Client: The target is a VOC domain-containing protein: MQLGAFSLSLAVKDIAASAAFYEKLGFTRSGGEIDQNWLILRNGQTVIGLFQGMFEKNSLTFNPGWNQDAQRLDSFTDVRDLQRQLKDQGIPFVAEAGDGTGPGSFIVVDPDGNPVIVDQHV

The starting minibinder is: HYSRRQRRRLRRLRRRLRRLRRWLGRALLAFASLRQRLIKQAEGNADEDGDEPIEVEEFTRRLRAAGAEIDAAFPLVQAVQARIRAVEAE

The two are predicted to dock like this:
Amino acid sequence: MQLGAFSLSLAVKDIAASAAFYEKLGFTRSGGEIDQNWLILRNGQTVIGLFQGMFEKNSLTFNPGWNQDAQRLDSFTDVRDLQRQLKDQGIPFVAEAGDGTGPGSFIVVDPDGNPVIVDQHV
Amino acid sequence: HYSRRQRRRLRRLRRRLRRLRRWLGRALLAFASLRQRLIKQAEGNADEDGDEPIEVEEFTRRLRAAGAEIDAAFPLVQAVQARIRAVEAE
Repeated sequence: MQLGAFSLSLAVKDIAASAAFYEKLGFTRSGGEIDQNWLILRNGQTVIGLFQGMFEKNSLTFNPGWNQDAQRLDSFTDVRDLQRQLKDQGIPFVAEAGDGTGPGSFIVVDPDGNPVIVDQHV
Repeated sequence: HYSRRQRRRLRRLRRRLRRLRRWLGRALLAFASLRQRLIKQAEGNADEDGDEPIEVEEFTRRLRAAGAEIDAAFPLVQAVQARIRAVEAE
């Protein structure tokens, strides 16, 4: 099963301290403003977001139609096919993609309560 | 195998759960979609879908709103789910 482009959203208490930490790990700021309490950081193919005071739970997001540079893939597994495969394994859903083609999304929650969002934009 | 009274309570709770799940789902998706737009915009990639660039302050406002809704809705979904389980166990 291939889920597409991955990024991680981290809920942080002190975004300046968190940014300094990840910058020591070789991340650079690719978006956002620290004074606005959110940043997008990147290290090669790794994308993370830091968000201060916006939500309590970290989340994982996948985009089946994109590579890590947000460019459309020539071929990918449609979100509805991914949804069907996971339903066949008995995974409970918070939100489901509807029928059809094109953009669509579903949400599951892992055993620890972390949202896993599969959000197809194409 | 539920009594008539239990069936009425469960229908009410399940209707509330569906409404709360739609709210939570919209909030989670709004947040995730905004973040994916930010990643695409930050990379400088052309958007063939014709999306206009979003200003940083507008992104911030939308992210805060979606995040607040996630935090409001998530515990309510969990609470209603727990109430349904309790009625089913009676």

Consultant: All structures and effects described here are computed predictions, with no experiment to confirm them.

Client: What do p.Glu43Trp in binder helix 1 and p.Asp71Pro in helix 3 do in the first trial?

Consultant: Together they are predicted to weaken binding. Glu43 forms a salt bridge with target Arg42, while Asp71 hydrogen-bonds to the backbone of target Glu56. The variant has no reliable pose; losing these bonds or distorting the helix with proline could be responsible.

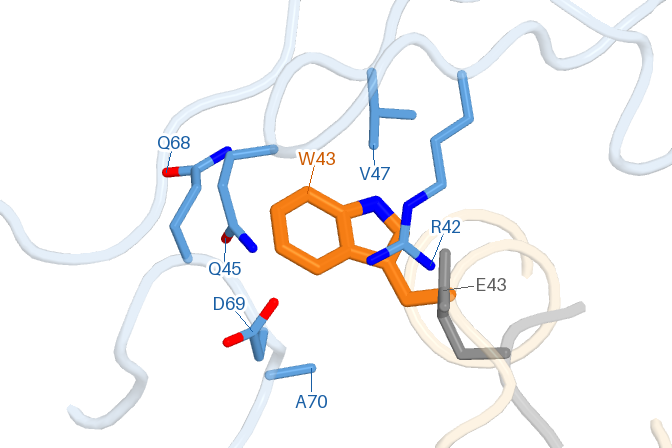
Binder p.Glu43Trp near target Arg42 and Asp69, with the old side chain gray, the new one orange and target residues blue. Dashes in these pictures mark polar contacts in a single prediction; some don't hold up in repeat predictions, and the text doesn't count them.

Client: What about p.Leu24Met with p.Ala32Leu, both in helix 1?

Consultant: Predicted binding weakens greatly. Leu24 only grazes target Val94, whereas Ala32 rests against target Ile117. Leucine may crowd that strand, but the new contacts are uncertain and neither replacement is tested alone.

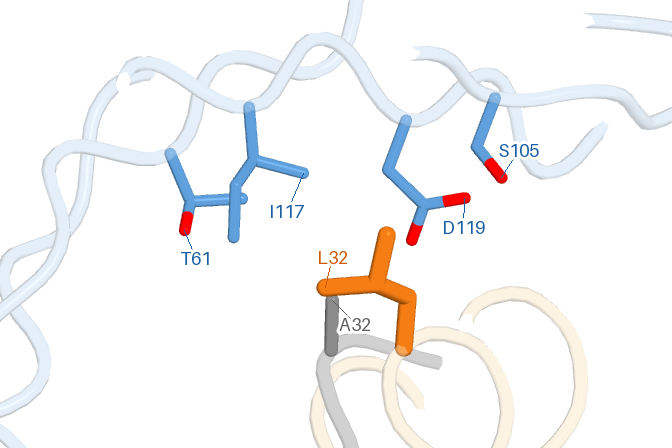
Binder p.Ala32Leu beside target Thr61, Ser105, Ile117 and Asp119.

Client: And p.Leu28Val in the same helix?

Consultant: It is predicted to weaken binding. Leu28 lies on a hydrophobic patch of target Ile107, Pro115 and Ile117. The shorter valine may not span it, though the variant cannot be placed confidently.

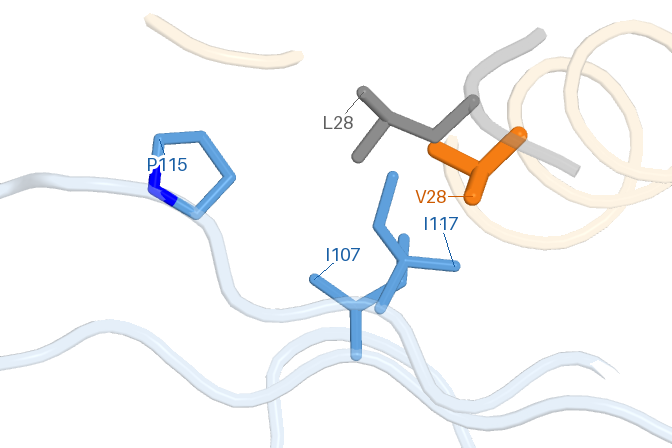
Binder p.Leu28Val with target Ile107, Pro115 and Ile117.

Client: How does p.Gln36Arg in helix 1 fare with p.Arg64Ile in helix 3?

Consultant: Binding is expected to weaken. Binder Gln36 nestles among target Thr61, Asn63, Trp66 and His121 and hydrogen-bonds to Asp119; binder Arg64 touches target Met54. Arginine may fit glutamine's niche poorly, but with paired replacements and no dependable pose, the cause stays open.

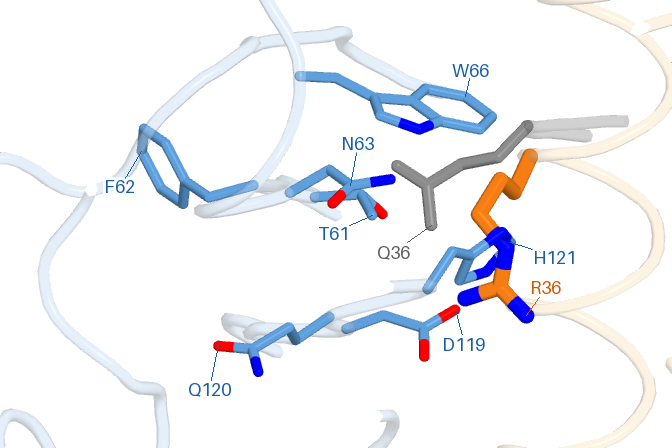
Binder p.Gln36Arg, laid onto the earlier design's pose, among target Asn63, Trp66, Asp119 and His121.

Client: What does p.Ala32Arg do alone?

Consultant: It is predicted to weaken binding sharply. Its placement is unresolved, but a long, charged side chain probably cannot fit where alanine meets target Ile117. The earlier leucine trial is also consistent with limited room.

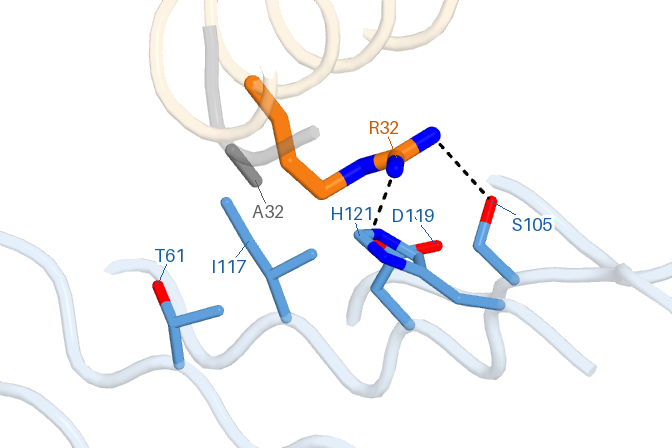
Binder p.Ala32Arg near target Ile117, Asp119 and His121.

Client: And p.Asn45Lys in helix 2 with p.Gly67Lys in helix 3?

Consultant: Modelled binding becomes much weaker. Asn45 hydrogen-bonds to the backbone of target Asp69, and Gly67 skims target Met54 and Phe55. A lost bond or charged bulk beside hydrophobic residues could matter; no trustworthy pose distinguishes them.

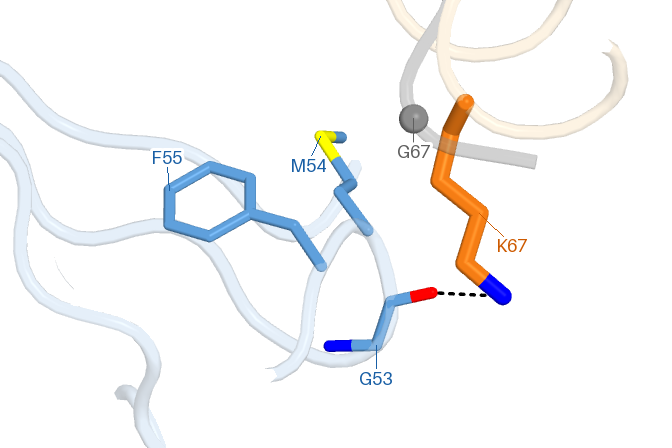
Binder p.Gly67Lys beside target Gly53, Met54 and Phe55.

Client: What follows from p.Arg35Ala in helix 1?

Consultant: The prediction is weaker binding. Arg35 hydrogen-bonds to target Ser7, Ser9 and Thr61 and leans on Phe51. Alanine probably leaves this site underfilled, although its contacts are uncertain.

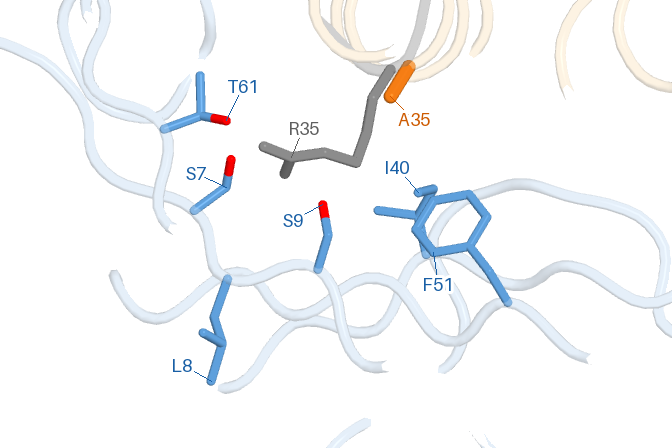
Binder p.Arg35Ala with target Ser7, Ser9, Phe51 and Thr61.

Client: And p.Gly25Leu, earlier in that helix?

Consultant: This is predicted to weaken binding, so the starting design remains the running best. Gly25 just brushes target Ile107. There may be little space for leucine, but no reliable pose confirms that.

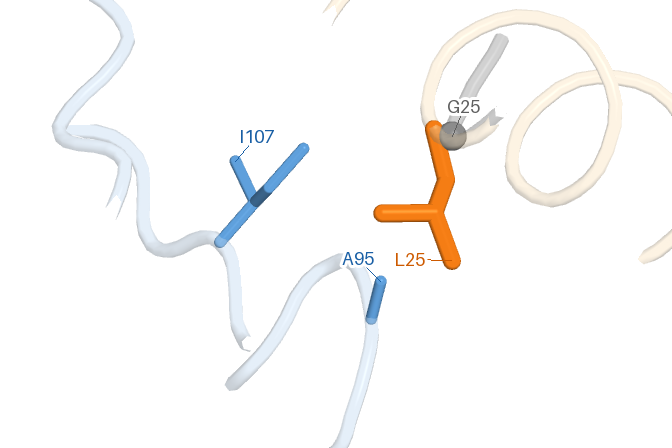
Binder p.Gly25Leu near target Ala95 and Ile107.

Client: What about p.Glu57Asp with p.Leu63Phe in helix 3?

Consultant: The pair is predicted to strengthen binding, and both enter the running best. Asp57 hydrogen-bonds to target Gln36, which glutamate hardly contacts. Phe63 keeps leucine's partners, target Trp38, Phe51 and Met54, and its ring may fill this largely aromatic patch better. Either replacement could supply the gain.

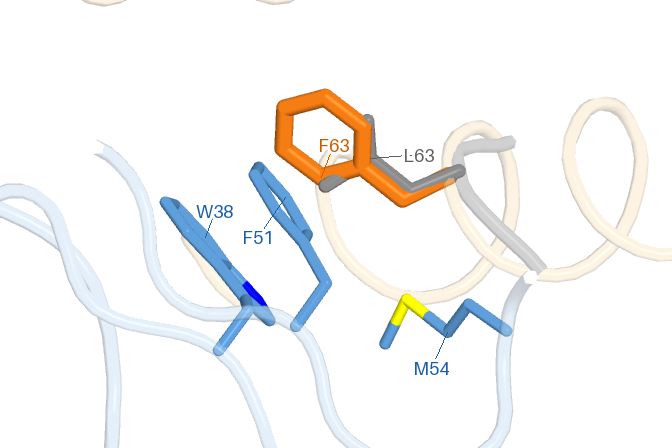
Binder p.Leu63Phe among target Trp38, Phe51 and Met54.

Client: How does p.Arg35Lys fare on that background?

Consultant: Predicted binding strengthens greatly, and the replacement is kept. Lysine retains the hydrogen bonds to target Ser7, Ser9 and Thr61 and the Phe51 contact, while packing against Ile40 instead of Ser7. Its slimmer tip may let the helices settle better. Elsewhere, binder Phe31 gains target Met54, binder Ile70 gains target Phe55, and binder Arg64 trades Met54 for a hydrogen bond to the backbone of target Gln36.

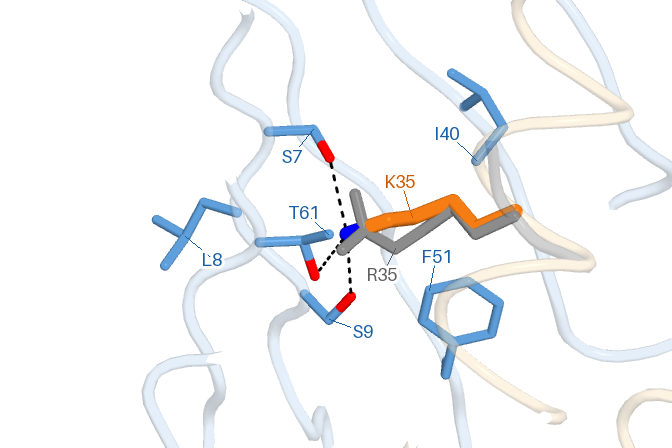
Binder p.Arg35Lys with target Ser7, Ser9, Ile40, Phe51 and Thr61.

Client: And p.Phe74Thr in helix 3?

Consultant: Predicted binding is essentially unchanged, so Phe74 stays. Its ring lies against target Lys57 and Pro115, while threonine makes no lasting contact, suggesting that this packing contributes little.

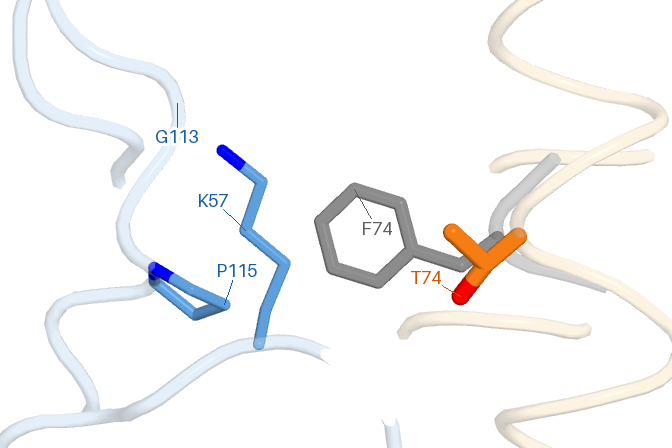
Binder p.Phe74Thr near target Lys57, Gly113 and Pro115.

Client: What does p.Phe59Ala do in the same helix?

Consultant: It is predicted to strengthen binding and joins the running best. Alanine still touches target Trp38, so the ring may be unnecessary bulk. Binder Ala42, Glu43 and Arg64 gain packing against target Ser30, Arg42 and Met54, respectively. Meanwhile, binder Lys35 and Leu38 lose target Ile40, and binder Ile70 loses target Phe55. This exchange does not clearly explain the gain.

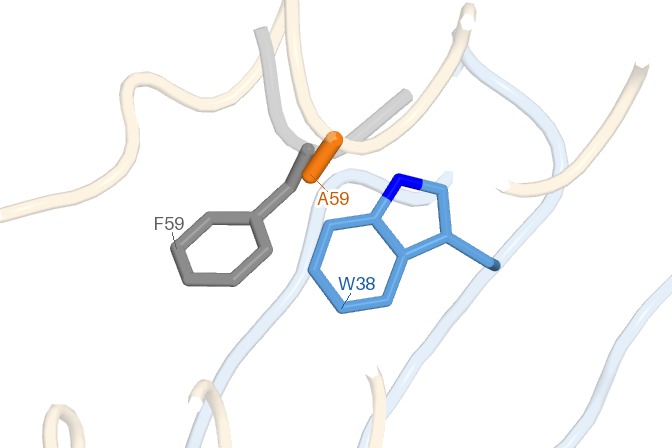
Binder p.Phe59Ala beside target Trp38.

Client: And p.Ile39Lys in helix 1?

Consultant: Binding weakens in the prediction, so Ile39 stays. It contacts target Ile40 and Val47, whereas lysine keeps only Val47; a charge probably suits this hydrophobic spot poorly. Binder Lys35 also loses its bond to target Thr61, and binder Glu43 its packing against target Arg42.

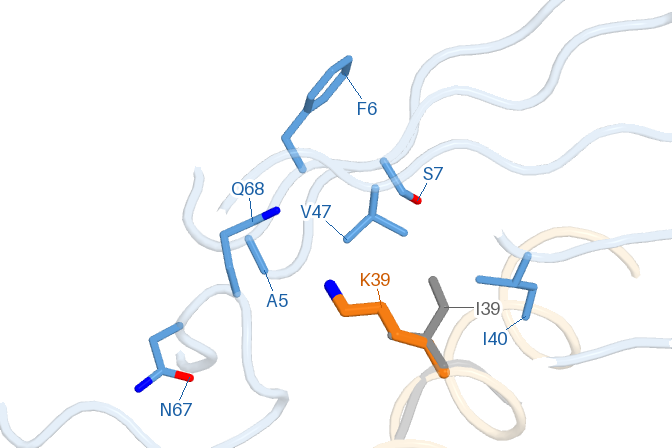
Binder p.Ile39Lys near target Ile40 and Val47.

Client: How about p.Phe74Trp?

Consultant: Expected binding stays about level, leaving the running best as it is. Tryptophan adds target Val109 to Lys57 and Pro115. Shifts elsewhere may offset that, including binder Leu28 exchanging target Ile117 for Phe55 and binder Asp71 losing its bond to target Glu56.

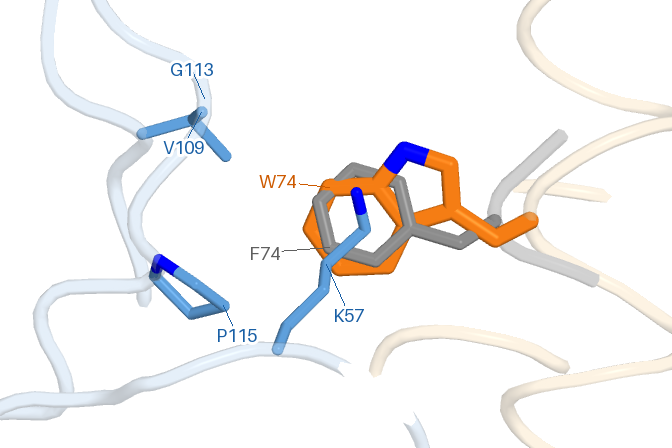
Binder p.Phe74Trp with target Lys57, Val109 and Pro115.

Client: What happens with p.Lys35Phe?

Consultant: Little changes in predicted binding, and Lys35 is retained. Phenylalanine gives up the hydrogen bonds but packs against target Ser7, Ile40, Gly49 and Phe51. Nonpolar packing can apparently compensate for polar bonds here.

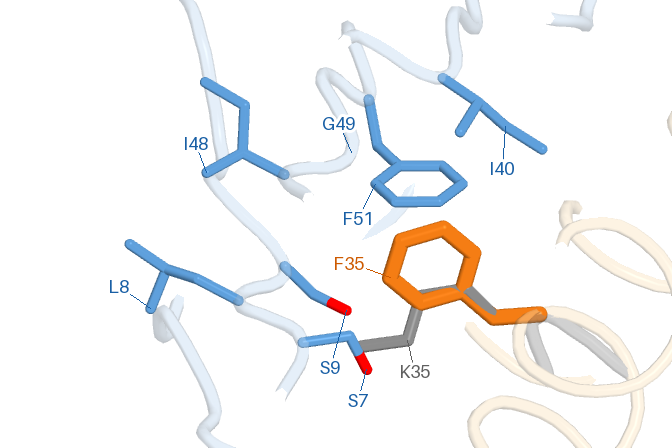
Binder p.Lys35Phe among target Ser7, Ile40, Gly49 and Phe51.

Client: And p.Phe74Tyr?

Consultant: It leaves predicted binding about the same and is not adopted. Tyrosine keeps target Lys57, loses Pro115, and touches Gly113, hydrogen-bonding to its backbone. As with threonine and tryptophan, different contacts bring no clear benefit.

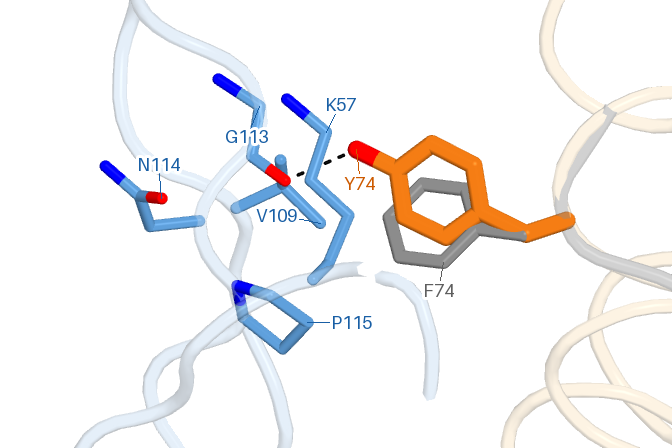
Binder p.Phe74Tyr near target Lys57, Gly113 and Pro115.

Client: Which design is best overall?

Consultant: The one carrying p.Arg35Lys, p.Glu57Asp, p.Phe59Ala and p.Leu63Phe. It has a confidently modelled interface and is predicted to bind far more strongly than the start.

Its sequence is: HYSRRQRRRLRRLRRRLRRLRRWLGRALLAFASLKQRLIKQAEGNADEDGDEPIEVDEATRRFRAAGAEIDAAFPLVQAVQARIRAVEAE

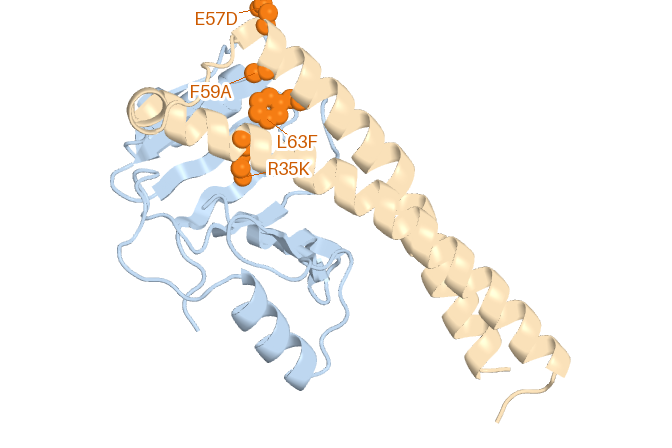
The final complex, with the target pale blue, the binder pale orange and side chains differing from the start as orange spheres.

Client: What does this target want from a binder?

Consultant: The predictions favor a close fit of binder helix 1 against the target's strands: hydrophobic Leu28 and Ile39, with very small residues at 25 and 32. Binder position 35 does best with lysine bonding to target Ser7, Ser9 and Thr61, or comparably with phenylalanine packing nearby.

On helix 3, they favor alanine over phenylalanine at 59 beside target Trp38, plus binder Asp57 and Phe63, supported only as a pair. Position 74 tolerates varied side chains. Binder Gln36, Glu43, Asn45, Gly67 and Asp71 seem worth preserving, though that evidence comes from combined replacements.

The predictions argue against bulk at binder positions 25 and 32, a shorter side chain at 28, alanine at 35 and lysine at 39.